Reading an antibody interface through its mutations

An aspartate sits near one end of a helix in the target, a charged residue on a face made largely of alanine, leucine and isoleucine. The target is a stress-response A/B barrel domain-containing protein from Atheliaceae, and the binder is an antibody Fv modelled against this helix and the strand that follows it. All structures and effects on binding are computed, not measured.

Target sequence: MTIYHILLIKFKPEATAEQRQDWVTRLIQLGKTIPAVKAVNTGKKIAGTYDKGWDEGAVLLFDNAEGLQEYLPHADHLAFIAQGSEIVIDGTVFDIDTSES

Starting design: VH: EVQLLESGGGLVQPGGSLRLSCAASGFTIKDNIMMWVRQAPGKGLEWVSSIVVDKGYTFYADTVKGRFTISRDNSKNTLYLQMNSLRAEDTAVYYCARNEFFYGGQILYWGQGTLVTVSS VL: QSALTQPASVSGSPGQSITISCTGTSSELWLWQIYSWYQQHPGKAPKLMIYDDSKRPSGVSNRFSGSKSGNTASLTISGLQAEDEADYYCSSSFFGVKAVFGTGTKVTVL

The two are predicted to dock like this:
């Protein structure tokens, strides 16, 4: 069974391309340093009229709700969130438990 | 019972230094986010600095970045704030705070504060 | 540092209800999504009154209630009493690694 932790964000207008790429790189790194994170799926945005101005998106995978609960307070995740607040202006999170459908 | 006890405040001249301490009891700081929040006389609350204690990740308000250093000693269950190059605008009561993380939110638990006065 | 805007003062007579607003800017919506409220009497440390937008910790009177609509949080004090005279601060945090506080509201009981 798998949890999909879906993330969409907008960057501040002054965030540089280097800062935006660094954010993505640090997100991917969470999958390498936090055992509960089983995958970090990200890629190039496909621009469209339905994206509502979201700049970046990702899906993090966990085996179960316990894994997500280990991730949320994890020191590396907290540092990522705090560092990201310097360049991220908006975000939303949507969690799906695939065992509940 | 959770307690946070700040100490080390006092009168200091501009350009001087001061080290604040916050002794914690009733919980282990290692597993927490700890903060300093200050309040100038007659003014509101201002976040100063945070540390994710376990791994030592630190964060600072722009107003103190480069002058203040948050640190801890886990063996003494104690949080510190080293304040250098002090200015008159740093005059405030400094609160130590524990931030209890939970899914979807936060709760701050406050100490009683220690007064820092920066004056000639 | 970003701020949450509160009215400078609100007053009411004993037994009345009052409401304190707390508004963040739309450009910082992610930082403003979950609110807490602190009461501070003169010379005392702040005390948590409301967390997670509307939840009361143990020991806080049910006369205190919180709500949120859009980027505006509200604290309501019903049955106003003399001991409610204090400064009130809203706060929003980013998983506890940073905190932003409102400008503060002085509540006066007439």
């Amino acid at each position: 069974m798998t949890i999909y932790h879906i993330l969409l964000i907008k960057f501040k207008p002054e965030a540089t391309a280097e800062q935006r790429q660094d954010w993505v790189t640090r997100l991917i790194q969470l999958g390498k340093t936090i055992p509960a994170v089983k995958a970090v799926n990200t890629g190039k945005k496909i621009a469209g009229t339905y994206d509502k101005g979201w700049d970046e998106g990702a899906v993090l995978l966990f085996d179960n709700a316990e894994g997500l609960q280990e991730y949320l307070p994890h020191a590396d995740h907290l540092a990522f969130i705090a560092q990201g607040s310097e360049i991220v202006i908006d975000g939303t999170v949507f969690d799906i438990d695939t065992s509940e459908s | 019972e959770v307690q946070l006890l700040e100490s080390g405040g006092g009168l200091v001249q501009p350009g001087g230094s001061l080290r604040l301490s916050c002794a914690a009891s009733g919980f282990t700081i290692k597993d927490n986010i700890m903060m300093w929040v200050r309040q100038a006389p007659g003014k509101g609350l201002e976040w100063v600095s945070s540390i994710v204690v376990d791994k030592g990740y630190t964060f600072y308000a722009d107003t103190v970045k480069g002058r203040f250093t948050i640190s801890r000693d886990n063996s003494k269950n104690t949080l510190y704030l080293q304040m250098n190059s002090l200015r008159a605008e740093d005059t405030a009561v400094y609160y130590c705070a524990r931030n209890e993380f939970f899914y979807g939110g936060q709760i701050l638990y406050w100490g009683q504060g220690t007064l820092v006065t920066v004056s000639s | 540092q970003s701020a949450l805007t509160q009215p400078a003062s609100v007053s009411g007579s004993p037994g009345q209800s009052i409401t304190i607003s707390c508004t963040g800017t739309s450009s910082e919506l992610w930082l403003w999504q979950i609110y807490s409220w602190y009461q501070q009497h003169p010379g005392k440390a702040p005390k948590l009154m409301i967390y997670d937008d509307s939840k009361r910790p143990s020991g806080v009177s049910n006369r205190f209630s919180g709500s949120k609509s859009g980027n505006t949080a509200s604290l309501t004090i019903s049955g106003l009493q003399a001991e409610d005279e204090a400064d009130y601060y809203c706060s929003s945090s980013f998983f506890g690694v940073k905190a932003v506080f409102g400008t503060g509201t002085k509540v006066t009981v007439l």

Numbering runs sequentially along each chain and follows no antibody scheme. Binder residues carry the label VH or VL, and unlabelled residues belong to the target. At the outset, VH covers the helix around D76 and L78, while VL reaches from L78 to the strand at G91. Each variant is built on the incumbent, the best design so far, and compared with it.

The first variant combines VL L29N, VL F94V and VL F95A. The leucine grazes I89 and D90, both phenylalanines rest on I81, and VL F94 also meets S85. Should these mutations be adopted, the target is predicted to be held far more tightly. VL N29 settles against I89, VL V94 adds A82, and VL A95 adds L78. Smaller side chains may let VL CDR3 fit the helix more closely, though no mutation is tested alone. This variant becomes the incumbent.

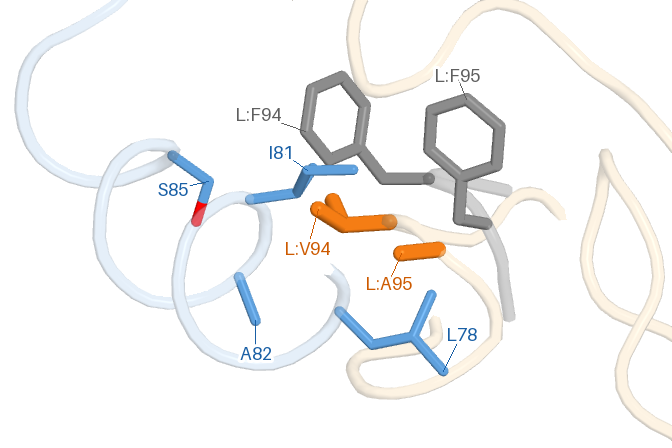
VL F94V and VL F95A near L78, I81, A82 and S85, with old side chains gray, new ones orange and target residues blue. In every panel, a dashed line is a polar contact in that particular model; the discussion ignores those that don't recur across predictions.

VL W30Q replaces a ring lying on D90 and G91, while VL K98Y replaces a lysine that hydrogen-bonds to S85 and the A82 backbone and forms a salt bridge with E86. When introduced into this binder, the pair greatly impairs predicted binding. The glutamine only brushes I89, and the tyrosine simply leans on A82. Lost strand packing and lost polar bonds could each contribute.

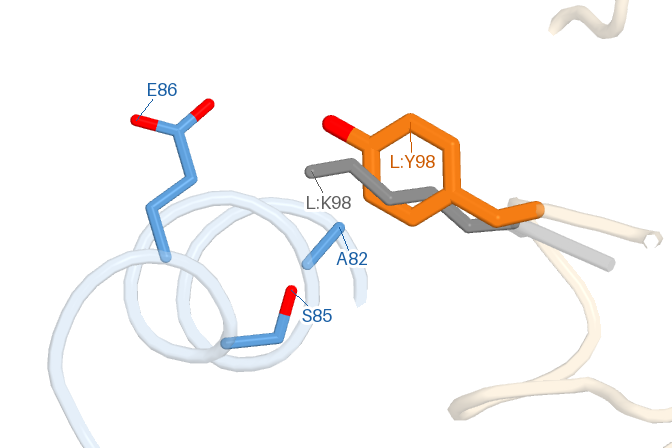
VL K98Y beside A82, S85 and E86.

Next come VH Y57F and VL L31M. The tyrosine covers A75, D76 and A79 and hydrogen-bonds to D76; the leucine touches I81 and S85. Once both are in the sequence, affinity is expected to be far lower. The phenylalanine lies on A79 and Q83, and the methionine finds no stable partner. Phenylalanine lacks the hydroxyl that bonds to D76, a plausible part of the cost.

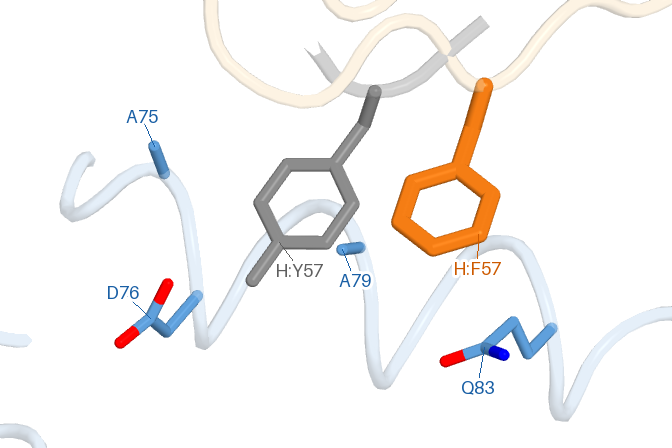
VH Y57F with A75, D76, A79 and Q83.

VH Y57R, VL W30L and VL L31V alter the same tyrosine and leucine, along with the tryptophan on D90 and G91. Incorporating them is predicted to reduce affinity sharply. The binder takes a different pose, with valine on V88, I89 and D90, arginine just reaching E70, and the new leucine disengaged. The aromatic rings may have helped set the orientation.

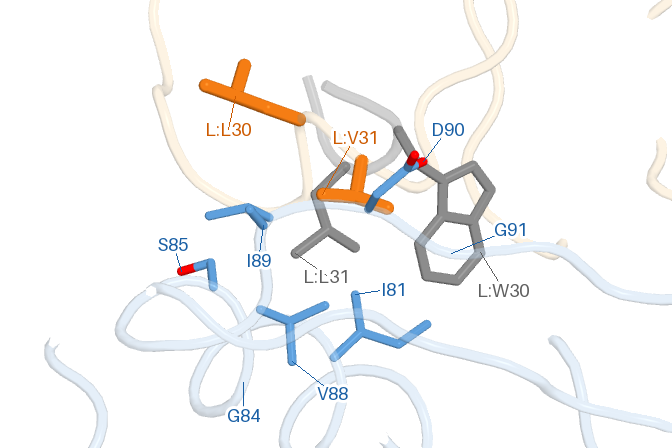
VL L31V and VL W30L near I81, S85 and V88 through G91.

VH Y57K exchanges the tyrosine at D76 for lysine, and VL N29S shortens the asparagine on I89. Should they be adopted, the modelled hold on the target will be far weaker. No reliable pose emerges, so contacts cannot explain the result.

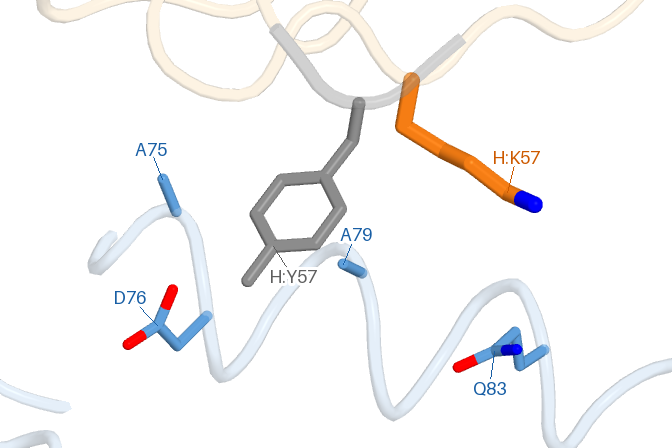
VH Y57K with A75, D76, A79 and Q83.

VH Y57W enlarges the ring at D76, while VL A95P replaces the alanine on L78 and I81. When introduced together, they severely impair computed binding. The binder's placement is uncertain; a bulkier ring or a proline-constrained loop might be responsible.

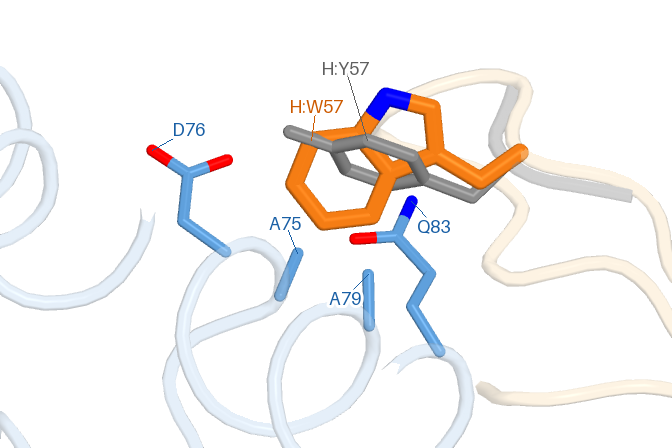
VH Y57W, laid onto the earlier design's pose, near A75, D76, A79 and Q83.

VH Y103K removes a ring touching L72, and VL V94I extends the valine on I81, A82 and S85. Once these are in the sequence, predicted affinity is about unchanged, and the incumbent stays. The new lysine makes no lasting contact and the isoleucine keeps I81 and S85, while VH K65 gains a salt bridge with E86. Small gains and losses may cancel.

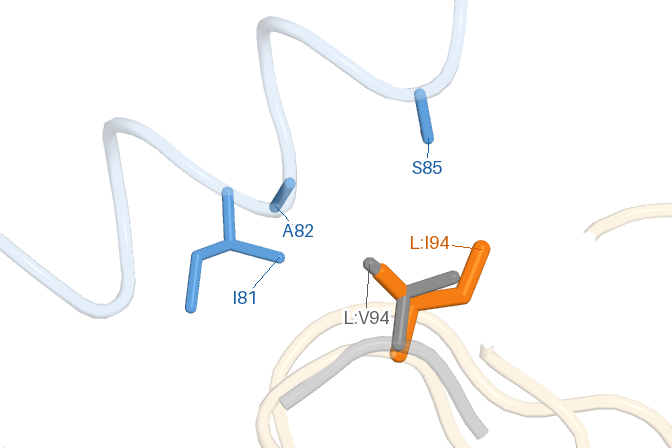
VL V94I against I81, A82 and S85.

Another variant joins VH Y57T, VH F59M and VH F101V. The tyrosine bonds to D76, VH F59 spans A79, A82 and Q83, and VH F101 has no steady partner in the incumbent. Incorporating the set is expected to reduce affinity greatly. The pose shifts, leaving threonine on A79 and methionine on A82. The smaller side chains probably cannot cover the helix as the rings do.

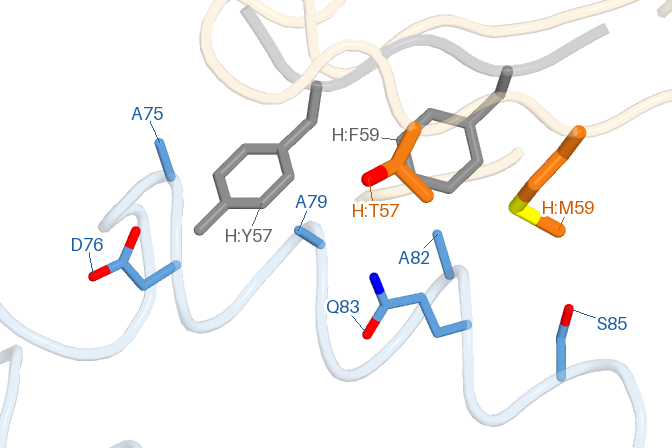
VH Y57T and VH F59M near D76, A79, A82 and Q83.

VL S27L changes a serine that skims I89, and VL K98H changes the lysine bonded to A82, S85 and E86. Should both be adopted, the target is predicted to be held much more weakly. The leucine still only skims I89, while histidine touches A82 without the polar bonds. Shorter and mostly uncharged, it seems a poor substitute for lysine.

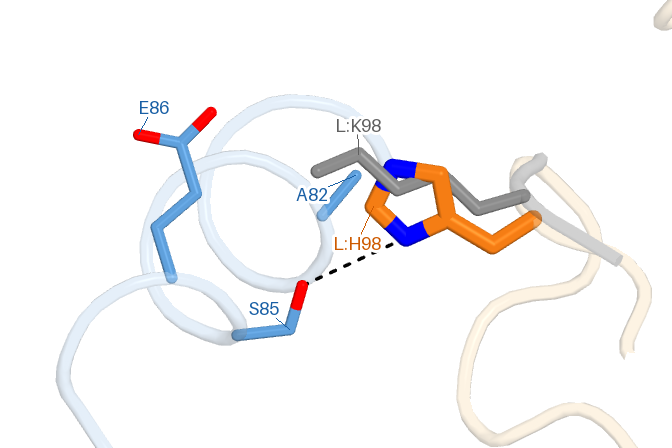
VL K98H beside A82, S85 and E86.

VH Y57I and VL A95L put branched hydrocarbons in place of the tyrosine at D76 and the alanine on L78 and I81. When introduced, they strongly impair modelled binding. In a shifted pose, isoleucine meets A79 and Q83, and leucine keeps only I81. The missing D76 bond and crowding in VL CDR3 are both possible causes.

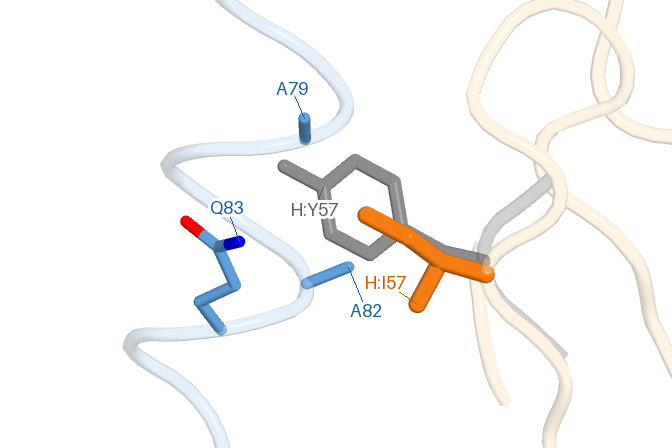
VH Y57I near A79, A82 and Q83, with the old binder laid onto the new pose.

VH I33W, VH K55H and VL W30T replace, respectively, a faint contact with L78, a salt bridge to D76 and packing against D90 and G91. Once they are in the sequence, computed affinity is far lower. No dependable pose is found, leaving the cause unresolved.

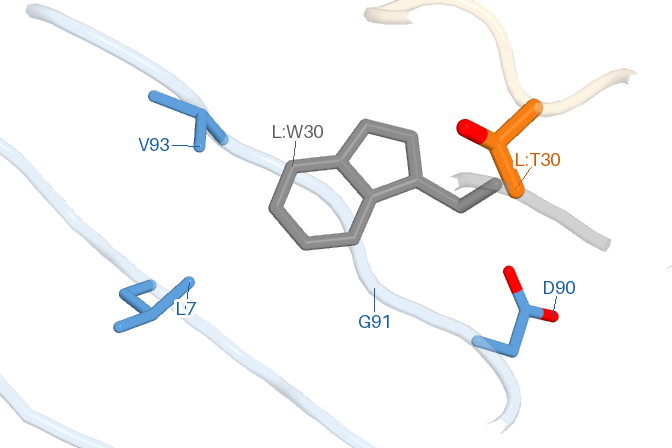
VL W30T with L7, D90, G91 and V93.

VH Y57F returns with VH F101W and VL N29S, changing the tyrosine at D76, an unengaged phenylalanine and the asparagine on I89. Incorporating them reduces predicted affinity by a wide margin. The tryptophan reaches L72, P73 and L78, but VH F57 keeps only A79, the serine loses I89, and VL V94 leaves I81 and S85. The added packing apparently cannot offset these losses.

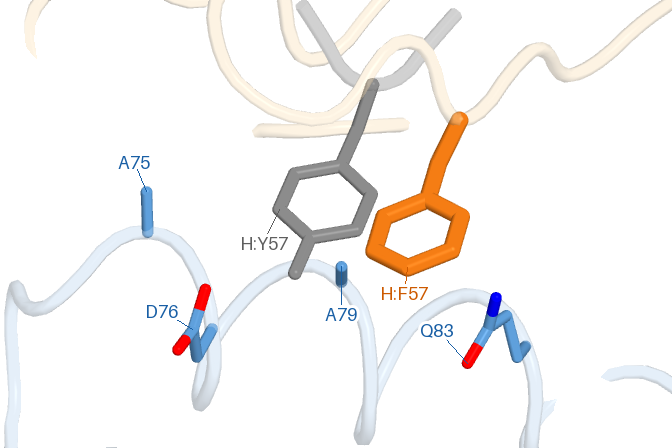
VH Y57F beside A75, D76, A79 and Q83.

VH F59T, VH F101I and VL S27M change the ring over A79, A82 and Q83, the unengaged phenylalanine and the serine near I89. Should they be adopted, a far weaker hold is expected. The binder cannot be placed with confidence, so lost helix coverage is only a guess.

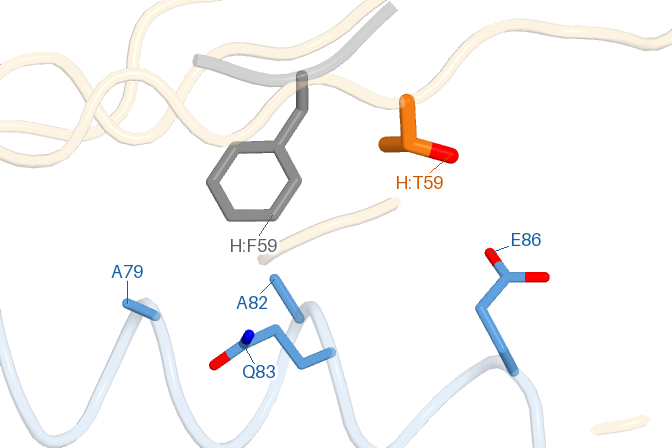
VH F59T near A79, A82, Q83 and E86.

VH F101L and VL Q33K both alter residues without steady target contacts. When introduced into this binder, they improve predicted binding, and both pass into the new incumbent. The leucine packs against L78, while the lysine stays unengaged. A good hydrophobic fit to L78 may explain the gain, although an indirect effect of the lysine cannot be excluded.

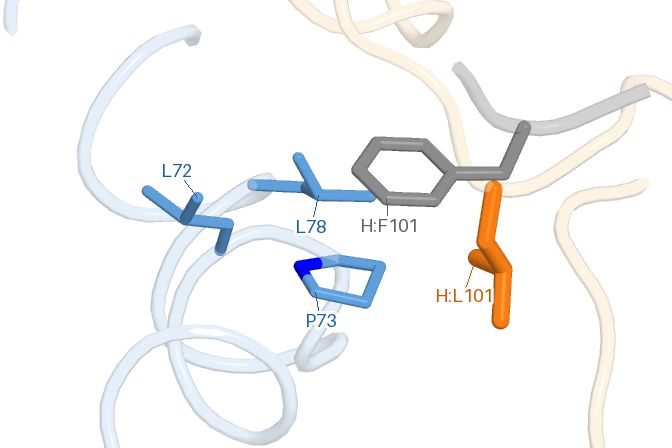
VH F101L with L72, P73 and L78.

VH F59N replaces the ring on A79, A82 and Q83, and VL A95Y replaces the alanine on L78 and I81. Once both are in the sequence, affinity is predicted to be much lower. There is no trustworthy pose to interpret, though the result fits a preference for a ring at VH 59 and little bulk at VL 95.

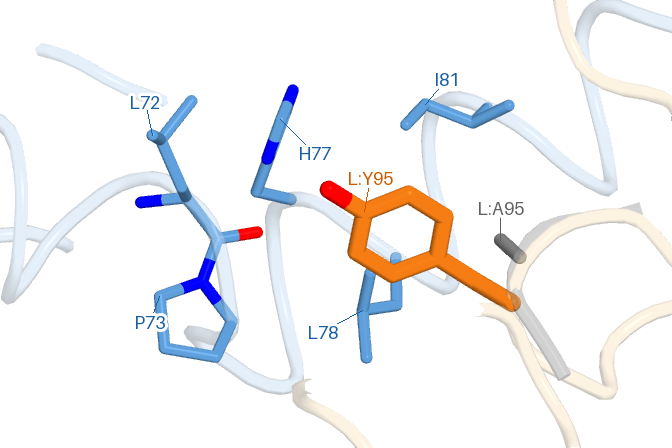
VL A95Y, laid onto the earlier design's pose, near L72, P73, H77, L78 and I81.

VH V52I lengthens a valine touching A75, while VL Y35G removes a ring with no stable target contact. Incorporating them is expected to boost affinity, and this variant becomes the incumbent. Isoleucine spans A75, L78 and A79, and VL W30 and VL L31 gain V88, although some contacts elsewhere lapse. The extra carbon may fill space against the helix, and the glycine may let VL CDR1 resettle.

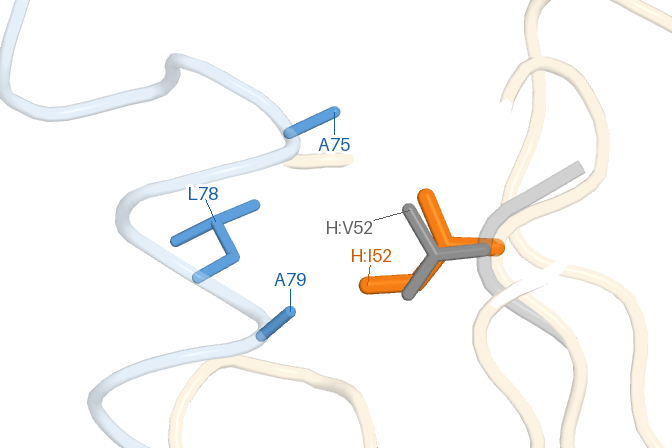
VH V52I against A75, L78 and A79.

VL N29Y, VL L31Q and VL K98N change an asparagine now bonded to the V88 backbone, a leucine on I81, S85 and V88, and the lysine paired with E86. Should they be adopted, the target is predicted to be held far more weakly. The tyrosine disengages, while glutamine touches S85 and bonds to the V88 backbone. VL N98 keeps the hydrogen bonds to A82 and S85 but not the salt bridge, and VL W30 loses its backbone bond with I89. Both charge and strand pairing may matter.

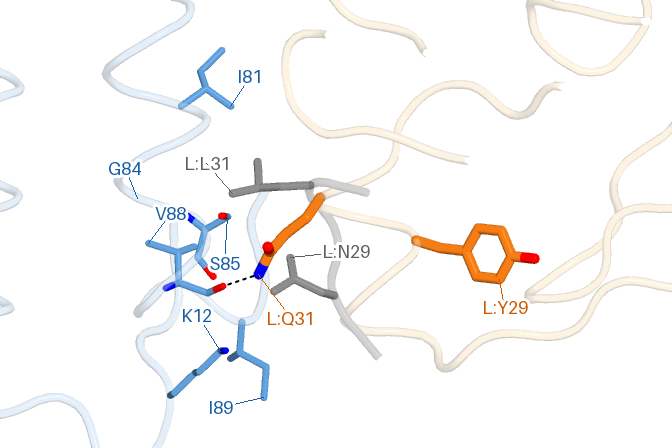
VL L31Q and VL N29Y near I81, S85, V88 and I89.

The best design overall carries VH V52I and VH F101L with VL L29N, VL Q33K, VL Y35G, VL F94V and VL F95A. It is predicted to bind far better than the start, with a confidently modelled interface.

Final design: VH: EVQLLESGGGLVQPGGSLRLSCAASGFTIKDNIMMWVRQAPGKGLEWVSSIIVDKGYTFYADTVKGRFTISRDNSKNTLYLQMNSLRAEDTAVYYCARNELFYGGQILYWGQGTLVTVSS VL: QSALTQPASVSGSPGQSITISCTGTSSENWLWKIGSWYQQHPGKAPKLMIYDDSKRPSGVSNRFSGSKSGNTASLTISGLQAEDEADYYCSSSVAGVKAVFGTGTKVTVL

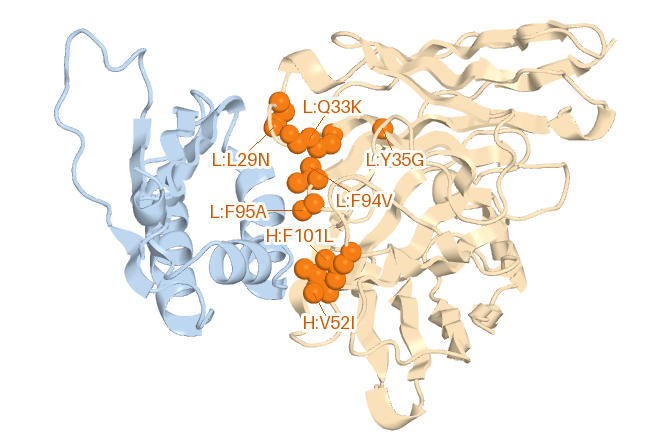
The whole final complex, with the target pale blue, the binder pale orange and side chains that differ from the start as orange spheres.

The predictions favor close hydrophobic packing along the helix, with polar anchors at its acidic ends. D76 takes a hydrogen bond from VH Y57 and a salt bridge from VH K55, while S85 and E86 suit the long, positive VL K98. Between them, the favored design has a ring at VH 59, aliphatic side chains at VH 52 and VH 101 against L78, and alanine at VL 95. Valine suits VL 94, where isoleucine also appears tolerated. Toward the strand, VL W30 and VL L31 supply hydrophobic packing, and VL N29 and VL W30 bond to the target's backbone.

The predictions argue against replacing VH Y57, even with another aromatic, removing the charge at VL 98, shrinking VH F59 or VL W30, and enlarging VL A95. Because every variant carries several mutations, each of these preferences remains an inference.